Designing a minibinder against a PqqD family peptide chaperone

The target is an HPr-rel-A system PqqD family peptide chaperone from Roseateles, or possibly one domain of it. The site spans a small beta sheet and its neighbouring helices and loops.

Target sequence: MTKPLWTVARPADLCWRDWDELGAIYDDGSGSTHLADALSIELLALLAQRPHSVTALVETLADALPENMGADIAAAFFERQLQALQDLALVRQLPPSA

Starting binder, 94 residues: SKVYDYEGEIIAKLDDGTLVTANARYIPEPVLSFILSVNVQKVKNKGDYDIDNPEDRFELGILVGLKFLKKVTDLGDNLIFSDDDIKVELRRLN

Structure prediction before any mutation:
């Protein structure tokens, strides 16, 4: 069994603005503009570059998380973040390689 | 979660008469994070923006989203969070 990989659903549809404390993404496919905190924007930027597992996101974004956050708590946080982004059709899971 | 003025899938009227649909989501623990989504197709007062132009759609969405974020901040006493994925619910006592 393979851990799920997450990716941006339609990277060609996205336009980006990034400021220090927040960013914005326009999704031309849906017509929606999403304002988000800097961590959420960086997570999406990573997924736009290549697919990531939650484990890989925890490792890559560790410096952006509170020092006292354990890996299990960070993974649960990113799982909830990814679910919210999936509900907005911004990300999707790749099918497992069986 | 109950919808009042600016919650979840919210239809809100801003001070300039603009109608928006917004979806706000916050993740408070262990890190406060948010996503606010604005669909500019439902914006009534477009000012000088041309919604046939993608750049103008993006700019209008940013403007409306920032106005909505400011309104949520001003109403902080009535903010309610949901347990599902973290929602921002705005509720006013009449």

All structures here are models, and whether an edit strengthens, weakens or maintains binding is computed, not measured. Each step edits the binder and is compared with the best design so far.

1. Glutamine goes in place of Arg25, tyrosine of Pro30, asparagine of Ser37 and threonine of Gly65. Arg25 forms a salt bridge with target Asp87, Pro30 rests on target Met69 and Ile73, Ser37 hydrogen-bonds to target His34, and Gly65 grazes target Leu35. The variant ranks far lower and is dropped. It has no reliable placement on the target, so no single edit can be blamed.

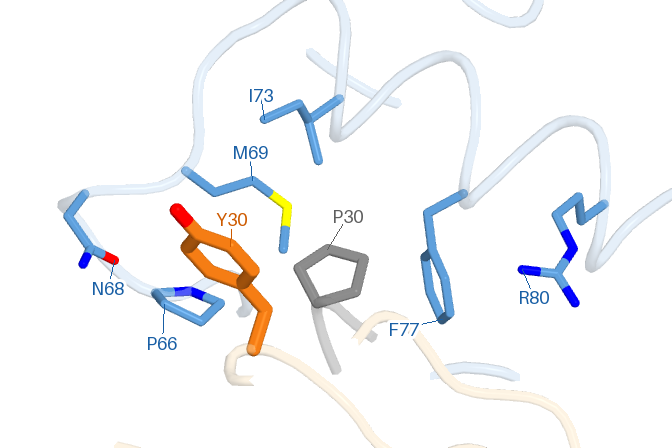
Tyrosine in place of binder Pro30 near target Met69, Ile73 and Phe77, with the old side chain gray, the new one orange and target residues blue. Dashes in these pictures mark polar contacts in a single prediction; the text goes by what most predictions agree on, which may be fewer bonds.

2. Glutamate goes in place of Arg25, Pro30 and Phe58, and isoleucine in place of Phe34. Phe34 lies along target Leu35 to Asp37, while Phe58 covers a sheet patch including target Cys15, Ala24, Ile25 and Tyr26. The set is predicted to be severely damaging, with no dependable pose. Plausibly, charge suits that largely nonpolar patch poorly, and Glu25 repels target Asp87.

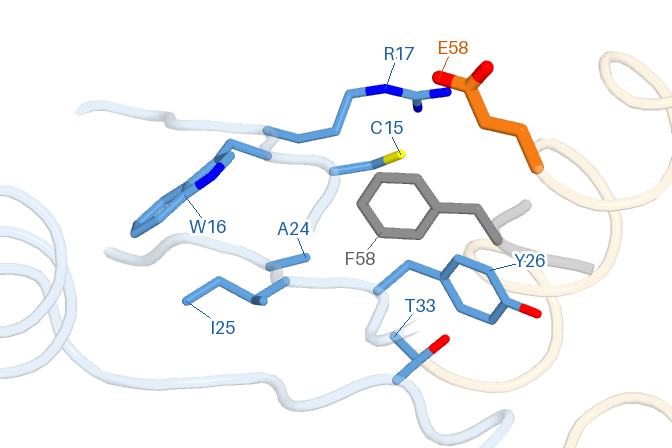
Glutamate in place of binder Phe58, overlaid on the earlier pose near target Cys15, Ala24 and Tyr26.

3. Isoleucine goes in place of both Arg25 and Ser37, the partners of target Asp87 and His34. This design is predicted to bind more weakly and is set aside. Both isoleucines reach target Leu88, but the original salt bridge and hydrogen bond vanish, and binder Arg57 trades its polar links to target Tyr26 and Asp28 for one to Gly31. The added nonpolar contact apparently cannot repay these losses.

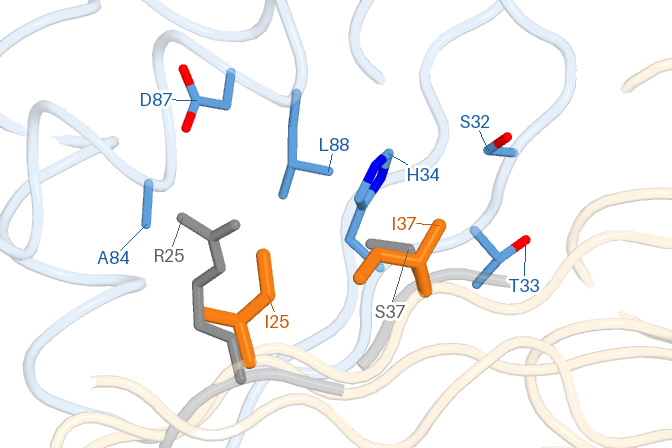
Isoleucines in place of binder Ser37 and Arg25, near target His34, Asp87 and Leu88.

4. Isoleucine goes in place of Pro30, the loop residue on target Met69 and Ile73, and threonine in place of Val38, whose backbone pairs with target Thr33. Binding is predicted to be greatly impaired. Thr38 keeps the pairing, but Ile30 makes no lasting contact and binder Val31 leaves target Pro66. Proline's rigidity may help shape this loop.

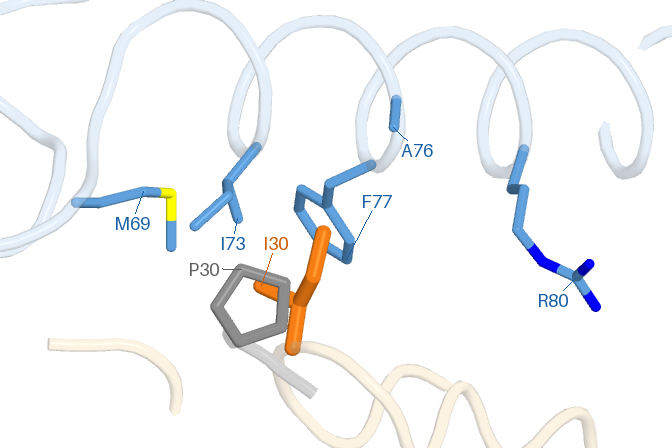
Isoleucine in place of binder Pro30, near target Met69, Ile73 and Phe77.

5. Asparagine goes in place of Leu36 and methionine in place of Val38. Their backbones hydrogen-bond to target Leu35 and Thr33, joining binder and target strand to strand. By the model, the variant is far less likely to bind, and its position is uncertain. Asparagine favors strands less than leucine does, which could weaken the pairing.

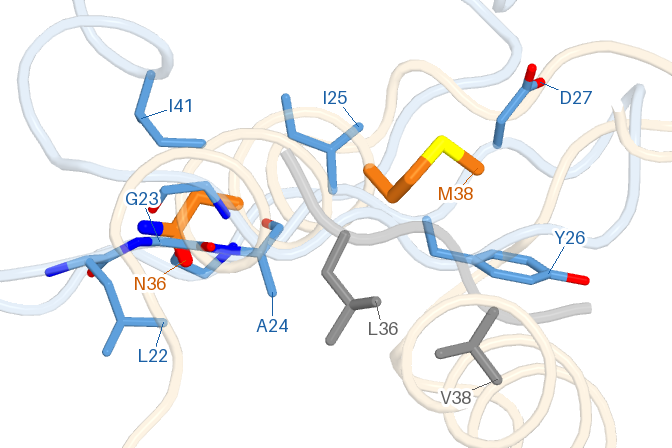
Asparagine and methionine in place of binder Leu36 and Val38, overlaid on the earlier pose near target Leu22, Ala24 and Ile25.

6. Histidine goes in place of Ser33, which hydrogen-bonds to target Asp37, Ser40 and Gln81, and glycine in place of Asn39, which skims target Gly31 and Ser32. The pair ranks much lower, with no trustworthy complex. Histidine may fail to replace the serine's bonds, or glycine may loosen the strand.

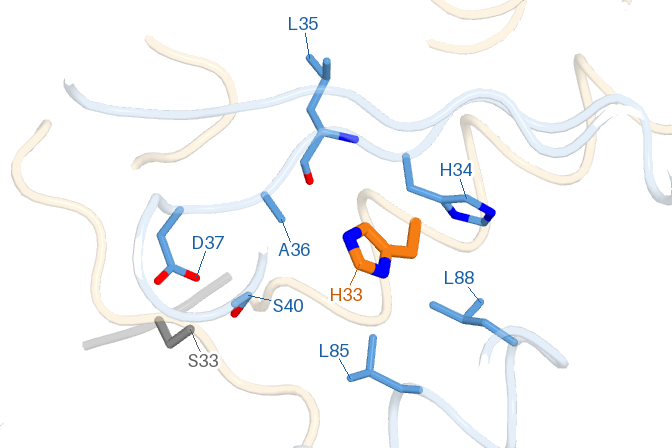
Histidine in place of binder Ser33, overlaid on the earlier pose near target Asp37 and Ser40.

7. Lysine goes in place of Ser33, arginine of Phe34, valine of Phe58 and phenylalanine of Gly65. The first two meet target Asp37, Phe58 covers the target's sheet, and Gly65 hardly reaches it. Predicted binding is far weaker, and no clear pose emerges. Crowded positive charges or a poorly covered sheet could each contribute.

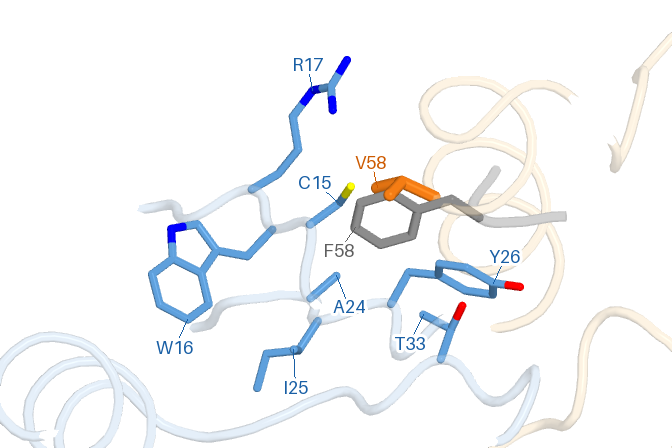
Valine in place of binder Phe58, near target Cys15, Ala24, Ile25 and Tyr26.

8. Serine goes in place of Asn23, threonine of Glu29, tyrosine of Asn39 and leucine of Phe58. Of these, only Phe58 has substantial contact with the target. The combination is predicted to be very damaging, leaving no credible placement. Even nonpolar leucine may be no substitute for the broad ring, though the other edits cloud that inference.

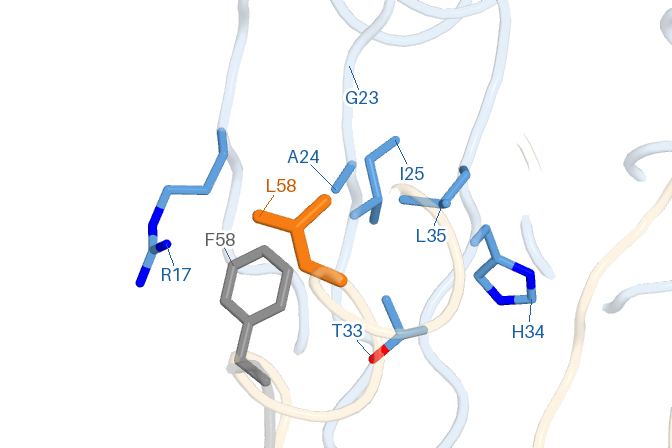
Leucine in place of binder Phe58, overlaid on the earlier pose near target Ala24, Ile25 and Thr33.

9. Methionine goes in place of Arg57, which bonds to target Tyr26 and Asp28, and phenylalanine in place of Ile62, which touches target Arg17, Trp19 and Ala24. The variant ranks lower and is not kept. Met57 still leans on Tyr26 and Phe62 on Trp19 and Ala24, but the Arg57 bonds disappear, as does binder Glu59's salt bridge to target Arg17. Losing these polar links is a plausible cost.

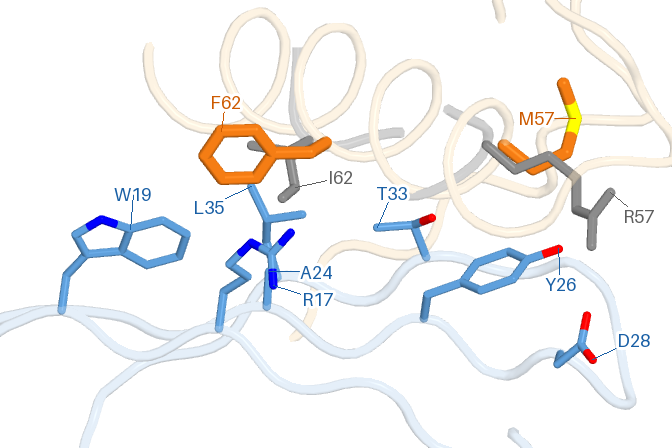
Phenylalanine and methionine in place of binder Ile62 and Arg57, near target Arg17, Trp19, Tyr26 and Asp28.

10. Tryptophan goes in place of Glu29, which has no stable target contact, and alanine in place of Val38, which pairs with target Thr33. The model finds binding much less likely and cannot settle on a pose. Alanine's weaker preference for strands may matter, but the tryptophan's effect cannot be separated.

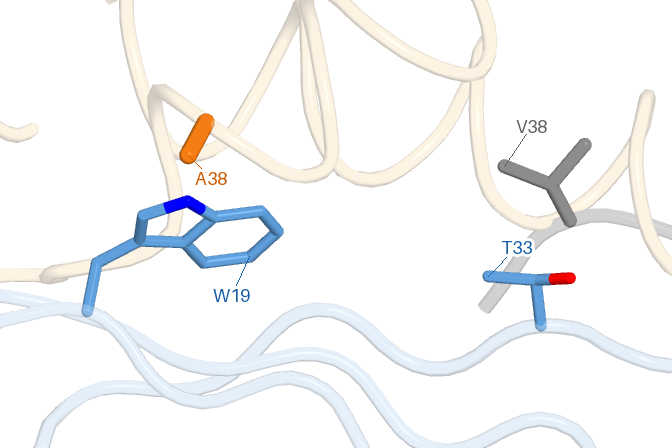
Alanine in place of binder Val38, overlaid on the earlier pose near target Trp19 and Thr33.

11. Histidine goes in place of Phe34, which lies against target Leu35, Ala36 and Asp37, and asparagine in place of Glu55, the salt-bridge partner of target Arg17. These edits are predicted to impair binding sharply, so the starting design still stands. His34 in the binder only brushes the target, without the backbone bonds to Asp37, and Asn55 loses contact. A smaller, more polar ring probably seats this strand less well.

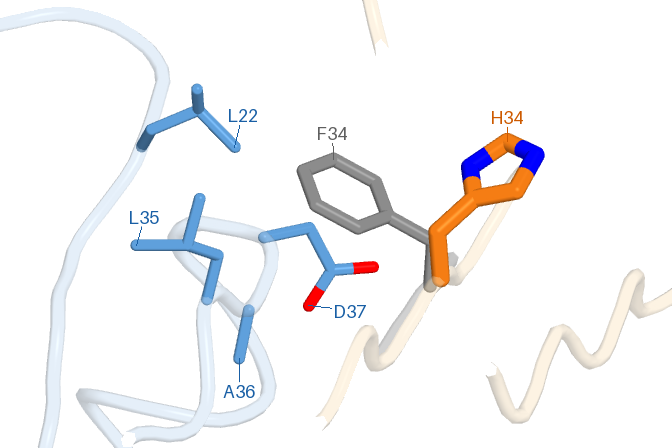
Histidine in place of binder Phe34, near target Leu35, Ala36 and Asp37.

12. Lysine goes in place of Leu19 and Leu63, tryptophan in place of Asn23, and alanine in place of Gly61. Neither leucine holds a target contact, while Asn23 grazes target Leu88 and Gly61 target Thr33. The set is predicted to be advantageous and becomes the best design so far. The binder shifts, bringing its Leu32 onto target Pro66, Met69 and Phe77 as its Ile27 leaves Phe77 and Gln81. Among the new residues only Ala61 makes steady contact, with target Thr33. Its methyl group may fill a gap and stabilize the helix, but the credit is shared.

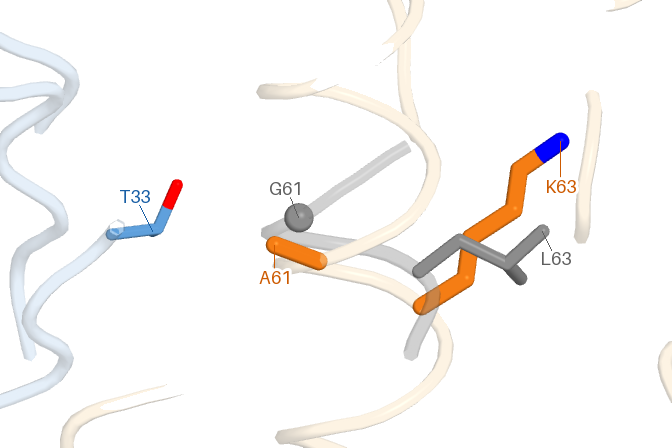
Alanine and lysine in place of binder Gly61 and Leu63, with target Thr33.

13. Phenylalanine goes in place of Ile62, now on target Trp19 and Ala24, and lysine in place of Leu66, now on target Leu22. This design ranks higher, and both edits are carried forward. Phe62 touches only Trp19 and Lys66 has no steady partner, so local contacts do not explain the gain. The pose moves again: binder Leu32 loses its contacts, while binder Asp5 pairs with target Arg80 and binder Trp23 meets target Leu88.

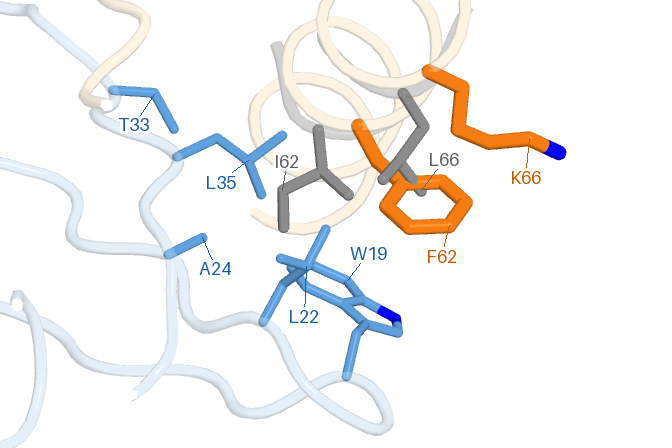
Phenylalanine and lysine in place of binder Ile62 and Leu66, near target Trp19, Leu22 and Ala24.

14. Phenylalanine goes in place of Ser33, still bonded to target Asp37, Ser40 and Gln81, and isoleucine returns in place of Phe62, which rests on target Trp19. The result is predicted to bind more tightly and becomes the best design so far. Phe33 nestles among target Asp37, Leu39, Phe77, Phe78 and Gln81, and Ile62 regains Ala24. With another shift, binder Leu32 returns to target Pro66 and the new Asp5 and Trp23 contacts lapse. Filling a largely nonpolar pocket probably outweighs the serine's hydrogen bonds, though the reversal at 62 may also help.

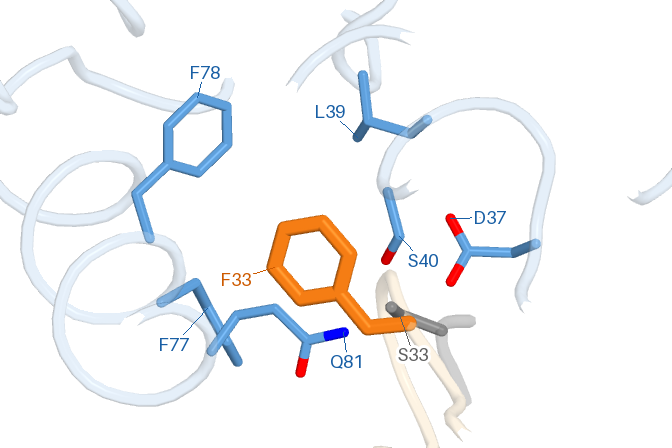
Phenylalanine in place of binder Ser33, near target Leu39, Phe77, Phe78 and Gln81.

15. Tyrosine goes in place of Phe33, in that pocket, and methionine in place of Lys66, which now touches target Trp19. Predicted binding weakens, and neither edit is kept. Met66 adds contact with target Leu22, but Tyr33 gives up target Asp37, Leu39 and Phe78 while hydrogen-bonding to backbone near Phe77. Binder Arg25 also loses its salt bridge. The hydroxyl may keep the ring from settling fully into the pocket.

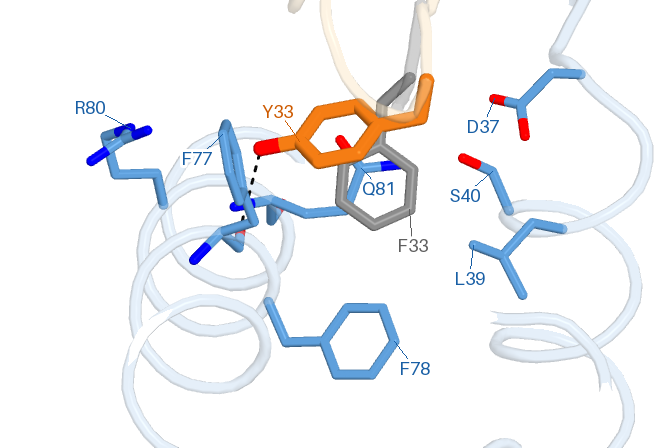
Tyrosine in place of binder Phe33, near target Leu39, Phe77, Phe78 and Gln81.

16. Valine goes in place of Leu32, which contacts target Pro66, Met69 and Phe77, and histidine in place of Ile62, on target Trp19 and Ala24. The variant is less likely to bind, by the model, and is discarded. Val32 misses Met69, His62 misses Ala24, and binder Phe33 slips off target Asp37 and Leu39. Looser nonpolar packing in both regions is the likely reason.

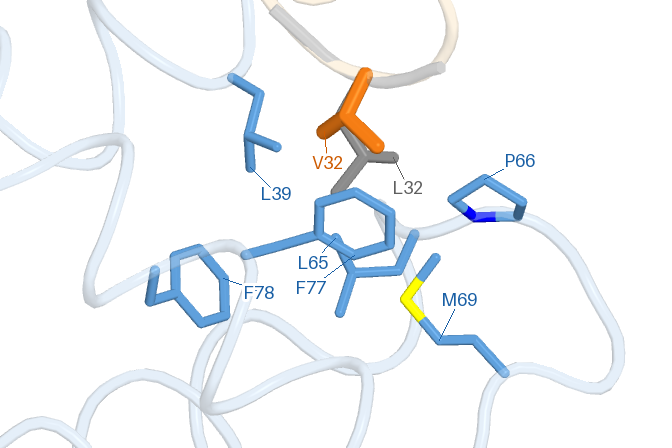
Valine in place of binder Leu32, near target Pro66, Met69 and Phe77.

17. Arginine goes in place of Glu29, glutamate of Phe34, aspartate of Leu36 and methionine of Ile62. On the target, these touch Phe77, Ala36 and Asp37, the Leu35 backbone, and Trp19 and Ala24, respectively. The design ranks far lower. Met62 keeps the same partners and Arg29 reaches target Arg80, but the strand slides: Glu34 moves to target Ser32 and His34, Asp36 loses contact, and binder Phe33 pairs with target Leu35. The acidic side chains probably disfavor the original strand alignment.

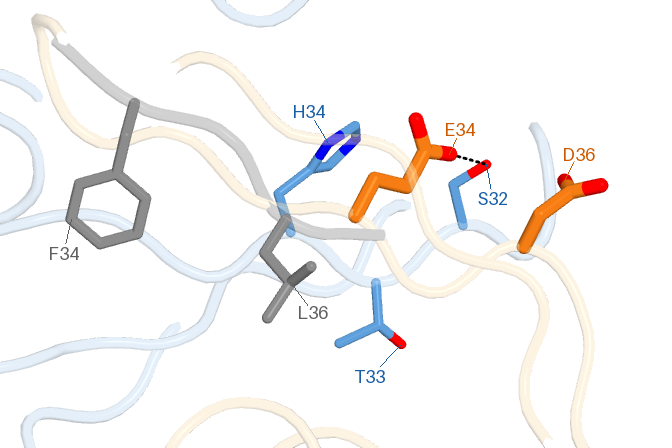
Glutamate and aspartate in place of binder Phe34 and Leu36, with the old binder overlaid on the new pose near target Ser32, Thr33 and His34.

The best design overall comes from step 14. It carries Lys19, Trp23, Phe33, Ala61, Lys63 and Lys66, ranks far higher than the start, and has a confidently modelled interface.

Final sequence: SKVYDYEGEIIAKLDDGTKVTAWARYIPEPVLFFILSVNVQKVKNKGDYDIDNPEDRFELAIKVGKKFLKKVTDLGDNLIFSDDDIKVELRRLN

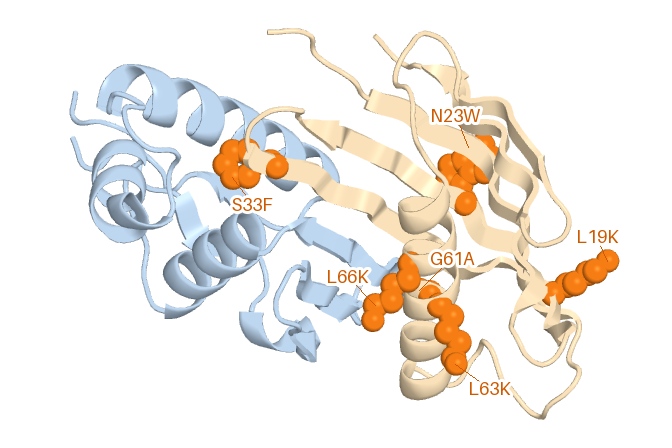
The final complex, with the target pale blue, the binder pale orange and side chains that differ from the start as orange spheres.

Because edits always came in groups, preferences at single positions remain inferences. The predictions favor a binder strand paired with the target's Thr33 to Asp37 edge, with nonpolar, strand-friendly Phe34, Leu36 and Val38, and with Ser37 bonding to target His34. Beside the target's helices, they favor phenylalanine at binder 33 for the pocket lined by target Leu39, Phe77 and Phe78, leucine at 32 to reach target Pro66 and Met69, and proline in the loop at 30. Binder Ile35 packs against target Leu85 and Leu88, though it was never varied.

Over the target's sheet, the favored helix offers a broad aromatic at 58, a small alanine at 61 and a nonpolar side chain such as isoleucine at 62. At the rim, binder Arg25 pairs with target Asp87, and binder Arg57 bonds to the backbone of target Gly31. The predictions argue against charged or polar residues at binder 33, 34 and 36 other than the starting serine, against smaller or charged side chains at 58, and against trading the rim's polar links for nonpolar contact.